A nanobody against a universal stress protein from Halorhabdus

Target sequence: MQVLVGVGGTERSFGALEGALERARQAGDEVAVAVFDDPSATLTREQVRDRISTILEEYDRDVKLQDIDGDPGSQLVQVAENGEFDQLVLGDGNRTPMGKIQLDSIAQFVLFNSHVTVKLVR

Starting nanobody sequence: QVQLQESGGGLVQAGGSLRLSCKASGISVSSAILTWYRQAPGKERELVALISGYEQVTTVDSVKGRFTISRDNVQNTVYLEMNNLKPEDTAVYYCNAIGRDGYNPYWGQGTQVTVSS

A model of the two together, with the target as the first chain:
């Protein structure tokens, strides 16, 4: 299975990458990473890439990284469809002040604008 | 006005099954993103399963293979089929809908699922 992981710099997105790499080890998936700017995260793009590199070394994996510029939702759809990925993995949504978790706008955009299978990871 | 009404919760023994229903009005389940969430006592609400207008389905790993989300566009209803229930599945289950205009998610009132050991 070809899996695209979207990493925007939240802990959930790094956790999504770790989960995808662990599954790939067990199931033989091919993993690629799309790096984007998540407005809810405080890390710079460089810091996100550094953290990804550390994770990849821990899992002894060398995967293709793509930087995403512009609108993350539309760009993730484009990458996933052009690369014919079977699955797009994203971290789950942000919590509201009331403690309810909402699907974030990037995930909503992907689900409304593409047929790609989406996996949401905590 | 959009309304979501959950039903089908109850008390069940571990290993048992339940089917939750979420009847929608004011929004079409065929074109919305429909999501089941759950909230256990003292825990944060978490996503369980989702179905989109493109028939994309996702389930969280903790329920994968045990829970199935589906919909009936004629009845305008979304289902969560829960099999091999475990005590840790005990929670209030909430139906959530997001329409294409996306700004206001809609929530049902929740239905209690209690799994005894």
């Amino acid at each position: 299975m070809q899996v695209l992981v979207g990493v925007g710099g939240t802990e959930r997105s790094f956790g999504a990458l770790e989960g995808a790499l662990e599954r790939a080890r067990q199931a033989g998936d091919e993993v690629a990473v799309a790096v984007f700017d998540d407005p809810s995260a405080t890390l710079t793009r460089e810091q996100v890439r550094d953290r990804i590199s550390t994770i990849l070394e821990e899992y002894d994996r060398d995967v293709k990284l793509q930087d995403i510029d512009g609108d993350p939702g539309s760009q993730l759809v484009q990458v996933a469809e052009n690369g014919e990925f079977d699955q797009l993995v994203l971290g789950d949504g942000n919590r509201t002040p009331m403690g309810k978790i909402q699907l974030d706008s990037i995930a909503q955009f992907v689900l409304f604008n593409s047929h790609v299978t989406v996996k949401l990871v905590r | 006005q959009v309304q979501l009404q959950e039903s089908g919760g109850g008390l069940v023994q571990a290993g048992g099954s339940l089917r939750l229903s979420c009847k929608a009005s004011g929004i079409s389940v065929s074109s919305a993103i429909l999501t089941w969430y759950r909230q256990a006592p003292g825990k944060e609400r978490e996503l369980v399963a989702l179905i989109s207008g493109y028939e994309q389905v996702t389930t969280v790993d903790s329920v994968k293979g045990r829970f199935t989300i589906s919909r009936d566009n004629v009845q305008n209803t979304v289902y969560l089929e829960m099999n091999n229930l475990k005590p840790e599945d005990t929670a209030v289950y909430y139906c959530n809908a997001i329409g294409r205009d996306g700004y206001n998610p809609y929530w049902g009132q929740g239905t209690q699922v209690t799994v005894s050991s």

The site on the target centred on a helix presenting Q108, L111 and F112, with L103 nearby, and continued through N113 and a loop from S114 to T117 into the strand beginning at V118. The nanobody met the helix with I33 of CDR1, L50 and S52 of CDR2, and I98 and R100 of CDR3. Its Y54 lay against the end of the helix and the loop, Q56 and T58 hydrogen-bonded to target backbone, and framework residues E44, E46 and D61 formed salt bridges with target R95, R122 and K119.

Both chains are numbered sequentially, without an antibody numbering scheme. All structures and binding outcomes here are predictions, with no measurement of affinity behind them. Each design was compared with the baseline, the best design up to that point. Substitutions always refer to the nanobody.

The first design combined S31→M and I33→M in CDR1 with S52→L in CDR2, and was predicted to bind more weakly. I33 had packed against target L103, Q108, L111 and F112, S52 had rested on L111, and S31 had only grazed F112. The variant could not be placed reliably. Longer side chains may have crowded the helix, but no single substitution could be blamed.

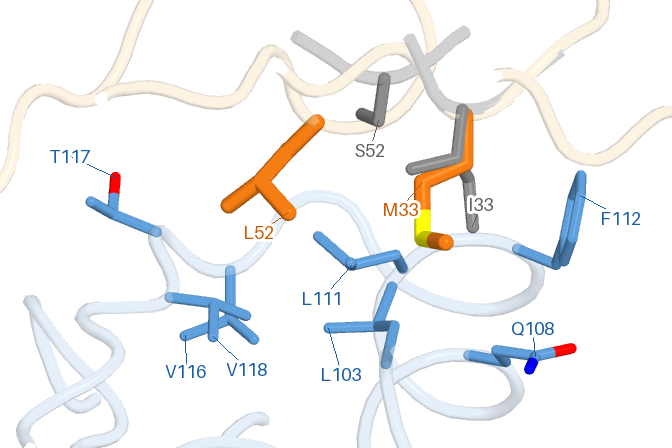
I33→M and S52→L near target L103, Q108, L111 and F112, laid onto the earlier pose, with old side chains gray, new ones orange and target residues blue. Throughout, dashed lines are the polar contacts of just the one model drawn; the text counts only contacts that most of the models share.

S52→T, together with G99→D and G102→A in CDR3, left predicted affinity about the same. Threonine packed on target L111 as serine had, D99 remained at the fringe of F112, and A102 made no lasting contact. Nanobody Y103 gained packing on F112, while Q56 lost its packing on V116 and P105 on Q102. The starting design remained the baseline.

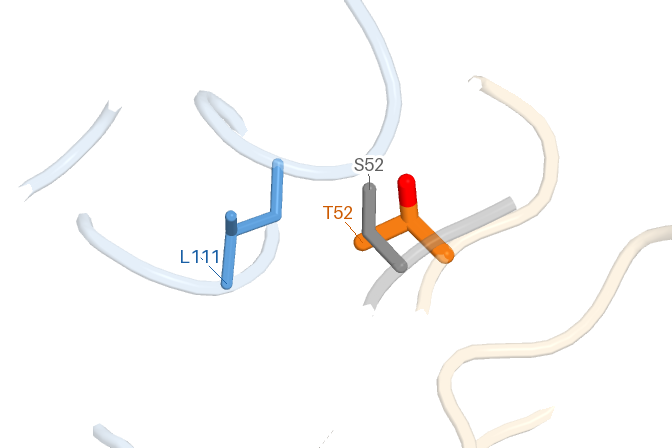
S52→T beside target L111.

Y54→I in CDR2 was predicted to be harmless. The tyrosine had covered target F112 through H115, whereas isoleucine reached only N113 and S114. Nanobody S52 and Q56 gained hydrogen bonds to the backbone of L111 and V118, although some neighbouring packing was lost. The aromatic ring appeared dispensable, but the substitution was not retained.

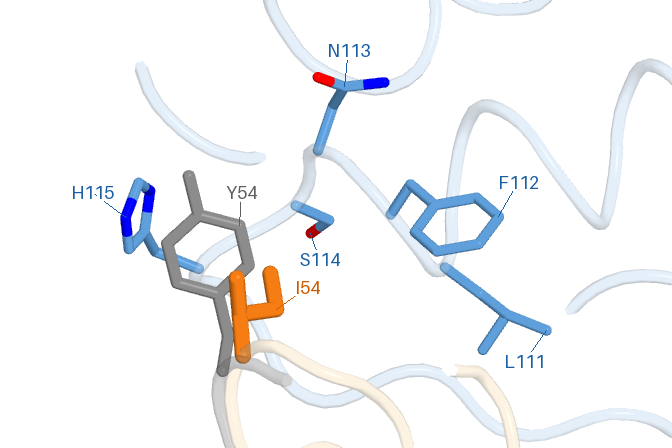
Y54→I beside target L111 through H115.

The combination of T58→Q in CDR2 with R100→S and P105→F in CDR3 was predicted to impair binding. T58 had hydrogen-bonded to the backbone of target V118, R100 had both packed on F112 and bonded to its backbone, and P105 had lain against Q102. With no dependable pose for the variant, the loss could not be traced to any one of them.

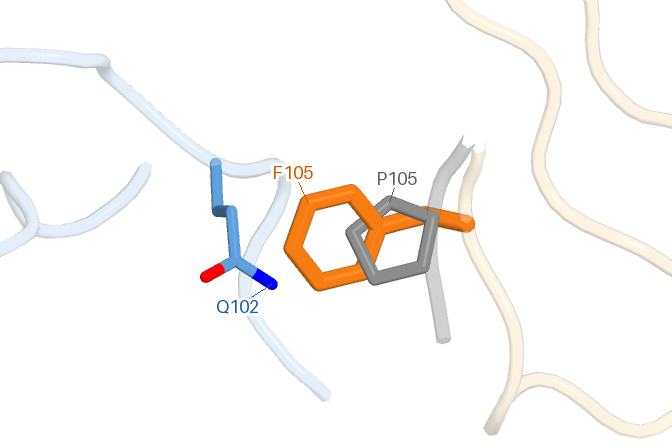
P105→F near target Q102, laid onto the earlier pose.

With L50→F alone, predicted affinity fell. The leucine had packed against target L103 and L111, and the variant had no well-defined binding position. Phenylalanine is also hydrophobic, so the likely difficulty was shape: a broad, rigid ring may not fit a space suited to a branched aliphatic side chain.

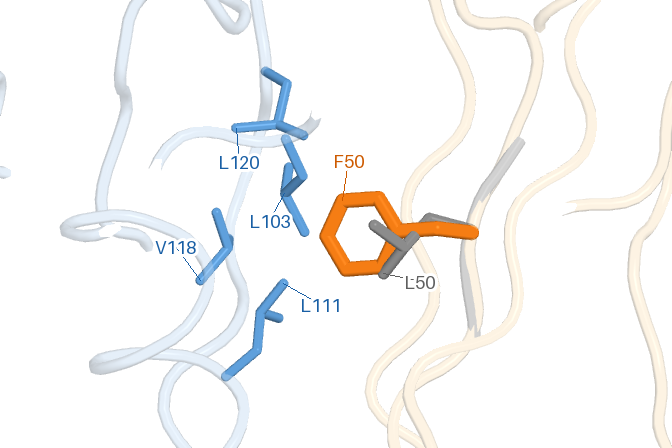
L50→F near target L103, L111, V118 and L120, laid onto the earlier pose.

G53→P in CDR2 was predicted to improve binding. Glycine had made no persistent contact, whereas the proline ring packed on target F112. Proline offers a compact nonpolar surface to an aromatic ring and also restricts the backbone, so it may have both filled a gap and steadied the loop. This design became the baseline.

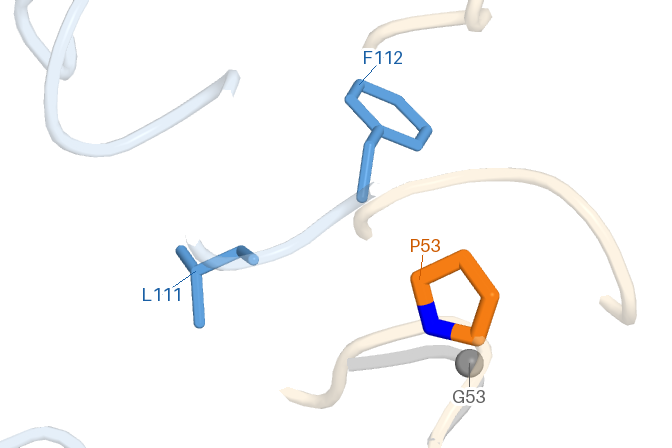
G53→P beside target L111 and F112.

S52→T, now made alone, had no appreciable effect on predicted binding. Either side chain packed on target L111. Nearby, Q56 exchanged a hydrogen bond to the S114 backbone for one to H115 and lost its packing on L111. The extra methyl group seemed to be accommodated without benefit, and serine stayed.

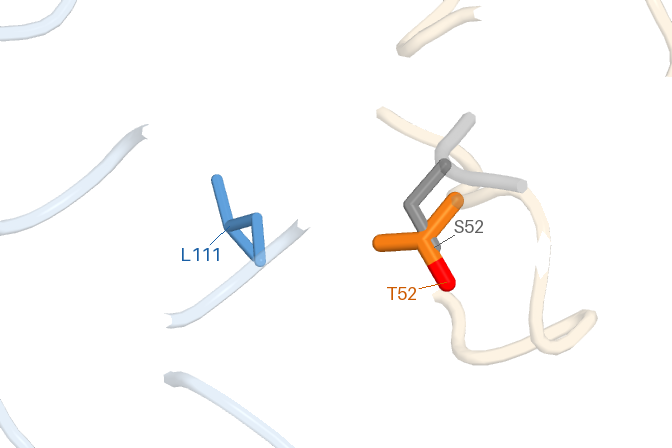
S52→T next to target L111.

The design carrying P53→E was predicted to bind far more weakly. Proline had rested on target F112, and with glutamate no convincing complex emerged. The substitution released the backbone constraint and put a longer, charged side chain by a hydrophobic surface. Since glycine had been workable here, the bulk or charge of glutamate probably added to the cost of losing the ring.

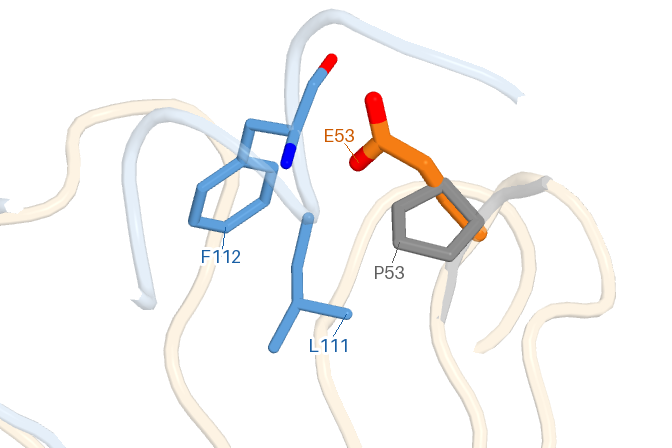
P53→E near target L111 and F112, laid onto the earlier pose.

Y54→N left predicted affinity essentially unchanged. In place of the tyrosine's broad packing, asparagine hydrogen-bonded to the backbone of target F112 and S114 and kept contact with H115, while nanobody I98 lost its packing on F112. A small amide suits the exposed backbone at the end of a helix, and here it apparently made up for the ring. The baseline was unchanged.

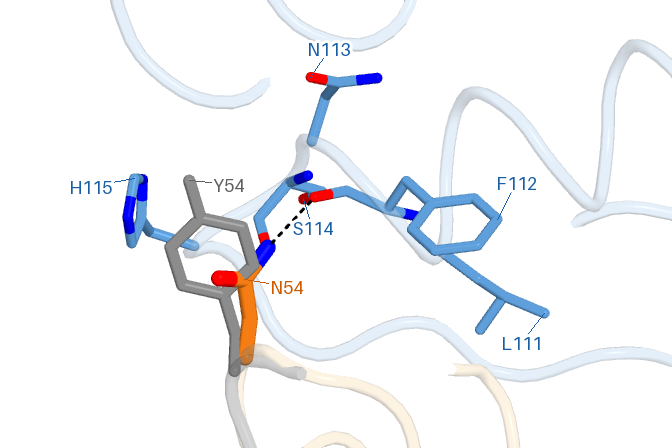
Y54→N beside target L111 through H115.

A32→V in CDR1, P53→L and R100→L were together predicted to be very harmful. All three positions bordered target F112: A32 marginally, P53 by packing, and R100 by packing and a bond to its backbone. The model found no reliable pose. Adding hydrophobic side chains around this ring was evidently not sufficient, although their separate effects were unknown.

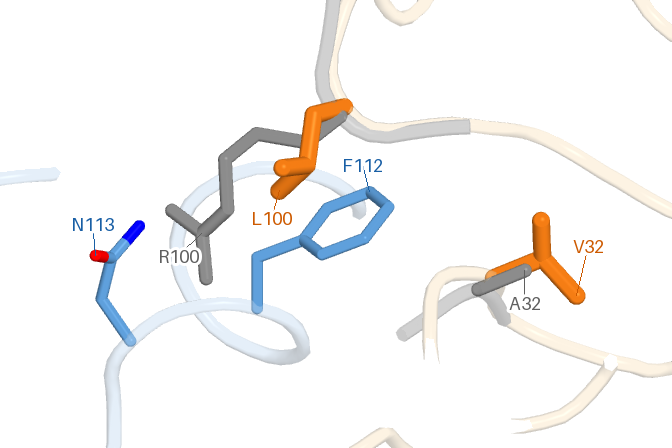
R100→L and A32→V near target F112 and N113.

A design with L50→V, P53→R and Q56→S, all in CDR2, was predicted to bind much worse. Valine shortened the side chain that had met target L103 and L111, arginine replaced the proline on F112, and serine lacked the reach of the glutamine that had bonded to the S114 and V116 backbone. The pose was uncertain and the causes inseparable, but every design with a larger residue in place of P53 had fared badly.

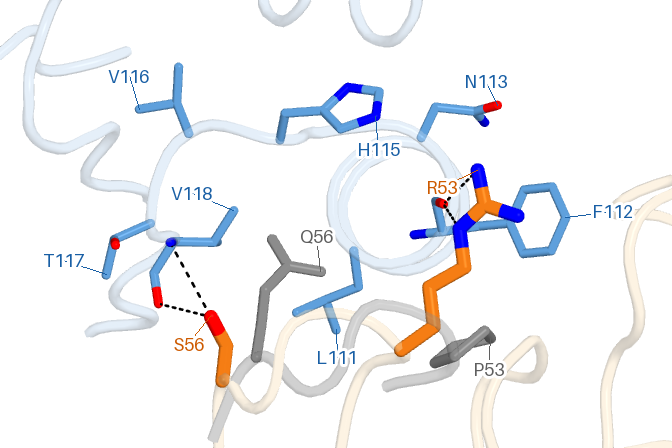
Q56→S and P53→R near target L111, F112, H115 and V116, laid onto the earlier pose.

I33→L was predicted to be neutral. Leucine met the same target residues as isoleucine, namely L103, Q108, L111 and F112, and nanobody Y103 picked up contact with F112. This patch seemed to accept either branching pattern in a side chain of that size. The baseline still differed from the start only by G53→P.

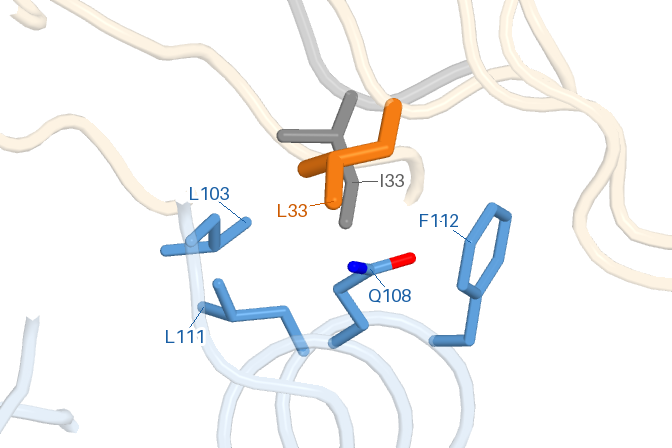
I33→L against target L103, Q108, L111 and F112.

When I33→L and Y54→N were combined with T58→I, predicted affinity rose. T58 had by then been only marginally in touch with target V118, whereas isoleucine packed on L120, a natural hydrophobic partner. L33 narrowed its contacts to L111 and F112, and N54 bonded to the F112 and S114 backbone. Nanobody S52 and Q56 also gained hydrogen bonds to the backbone of L111 and V118.

Because the first two substitutions had each been neutral alone, I58 was a plausible source of the gain. It was never tested separately, however, and the three may have cooperated. All were carried into the new baseline.

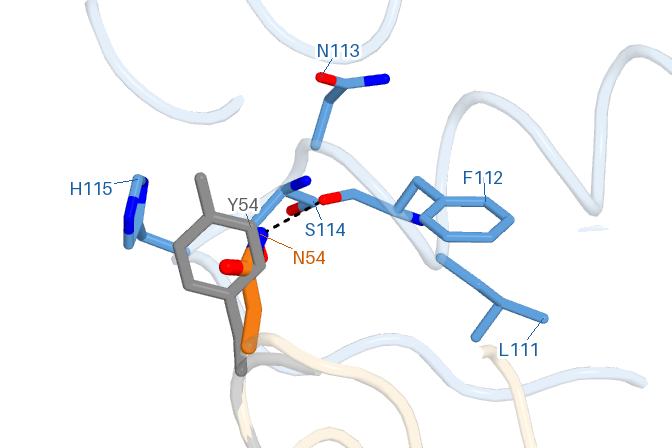
Y54→N, one of the combined substitutions, beside target L111 through H115.

With D101→P in CDR3, the nanobody was predicted to bind more tightly. Aspartate had made no stable contact, while proline packed against Q108, F109 and F112 on the target helix. Its neighbour G102 formed a hydrogen bond from its backbone to Q108, and I98 regained packing on that residue. These gains apparently outweighed the loss of R100's contacts with F112 and N113 and of Y103's with F109. As at position 53, a compact nonpolar ring suited the aromatic surface and may have stiffened the loop. This design became the baseline.

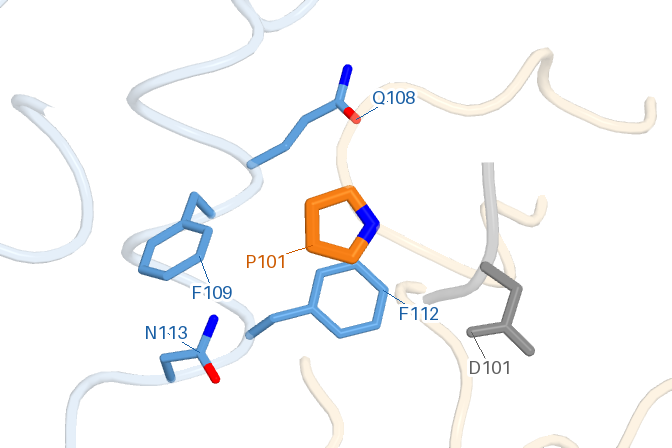
D101→P beside target Q108, F109, F112 and N113, with the old nanobody laid onto the new pose.

G102→N was predicted to impair binding severely. The backbone hydrogen bond to target Q108 disappeared, and asparagine found no steady partner. The whole nanobody shifted, with L33 and S52 leaving L111 and N54 losing its bond to the F112 backbone. Alanine had been tolerated here in an earlier combination, before P101 and the Q108 bond were present. The loop may since have come to depend on glycine's flexibility, or asparagine may simply have been too large.

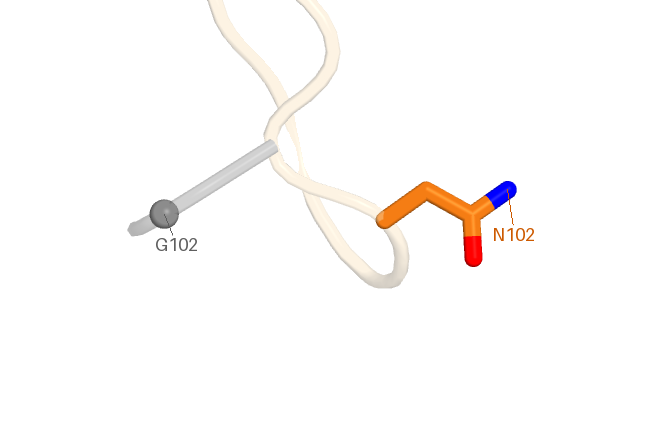
G102→N with the old nanobody laid onto the new pose, and no target residue close enough to be drawn.

Predicted affinity fell sharply with P105→N. In this baseline the proline had no regular contact with the target, and asparagine actually added a hydrogen bond to Q102. Yet S52 lost its bond to the backbone of target L111, and N54 lost its hold on N113. The local contacts did not explain the result, but proline may have been shaping CDR3 in a way that supported the wider interface.

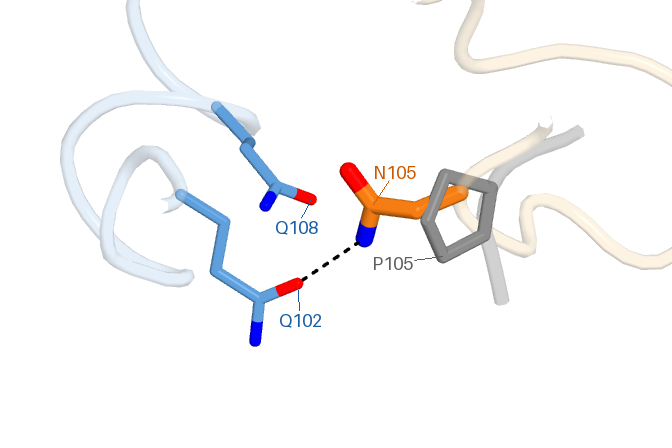
P105→N near target Q102 and Q108.

S28→T in CDR1 made no clear difference to predicted binding. Neither residue engaged the target, as befitted a conservative change outside the interface, and the substitution was not kept.

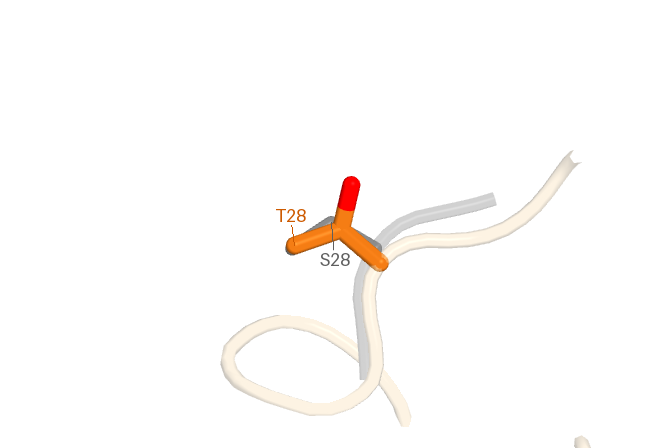
S28→T, with no target residue near enough to be shown.

S52→T, G102→N and P105→N together were predicted to bind far worse. T52 still packed on target L111 but lacked serine's hydrogen bond to its backbone. N102 again lost the bond to Q108, and N105 merely brushed Q102 and Q108. Elsewhere, L50 came away from L103 and N54 from N113. Each asparagine had been very harmful alone in the predictions, so the result did not require any fault in the threonine.

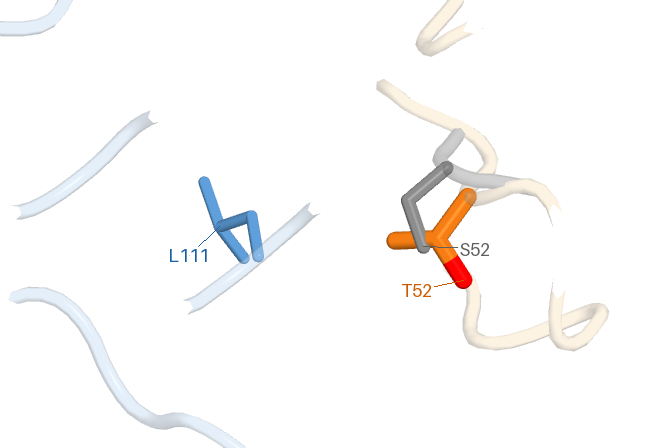
S52→T, one of the combined substitutions, beside target L111.

S31→T in CDR1 was predicted to be harmless. Like serine, threonine only skimmed target F112, and added packing of nanobody I58 on V118 brought no evident advantage. The baseline stood.

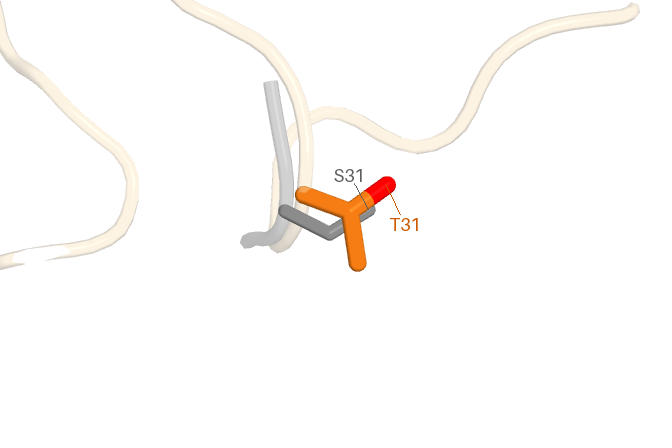
S31→T, with no target residue close enough to be drawn.

The best design overall carried I33→L, G53→P, Y54→N, T58→I and D101→P. It was predicted to bind far better than the starting nanobody, although confidence in its modelled interface was only moderate.

Final nanobody sequence: QVQLQESGGGLVQAGGSLRLSCKASGISVSSALLTWYRQAPGKERELVALISPNEQVITVDSVKGRFTISRDNVQNTVYLEMNNLKPEDTAVYYCNAIGRPGYNPYWGQGTQVTVSS

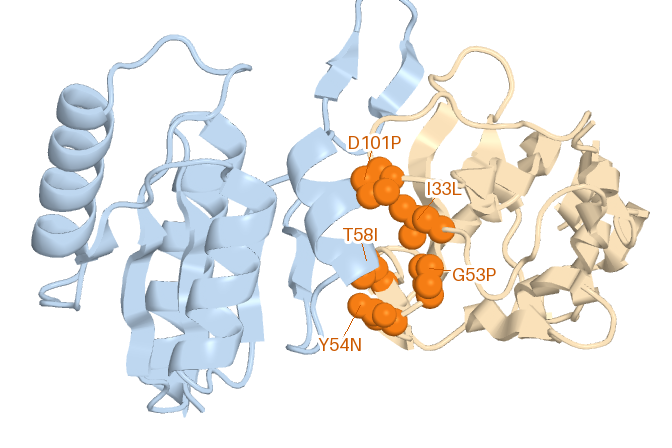
The whole final complex, with the target pale blue, the nanobody pale orange and the side chains that differ from the start as orange spheres.

For this target, the predictions favored compact nonpolar side chains around the helix bearing L111 and F112. On the nanobody, that meant leucine or isoleucine at 33, leucine at 50, I98 against Q108 and F112, and prolines at 53 and 101, each of which improved predicted binding as a single substitution. Along the adjoining loop and strand, the best design used polar side chains to bond to target backbone: S52 to L111, N54 to F112 through S114, and Q56 to S114, V116 and V118. Position 54 also accepted tyrosine or isoleucine. I58 added hydrophobic packing on L120, while framework L47 lay against L103 and R122 and E44 paired with R95.

The predictions disfavored an aromatic ring at 50, larger or charged replacements for P53, and asparagine in place of G102 or P105, while conservative changes at 28 and 31 offered nothing. They favored close fit and the preservation of loop-shaping residues over added bulk or an isolated new hydrogen bond.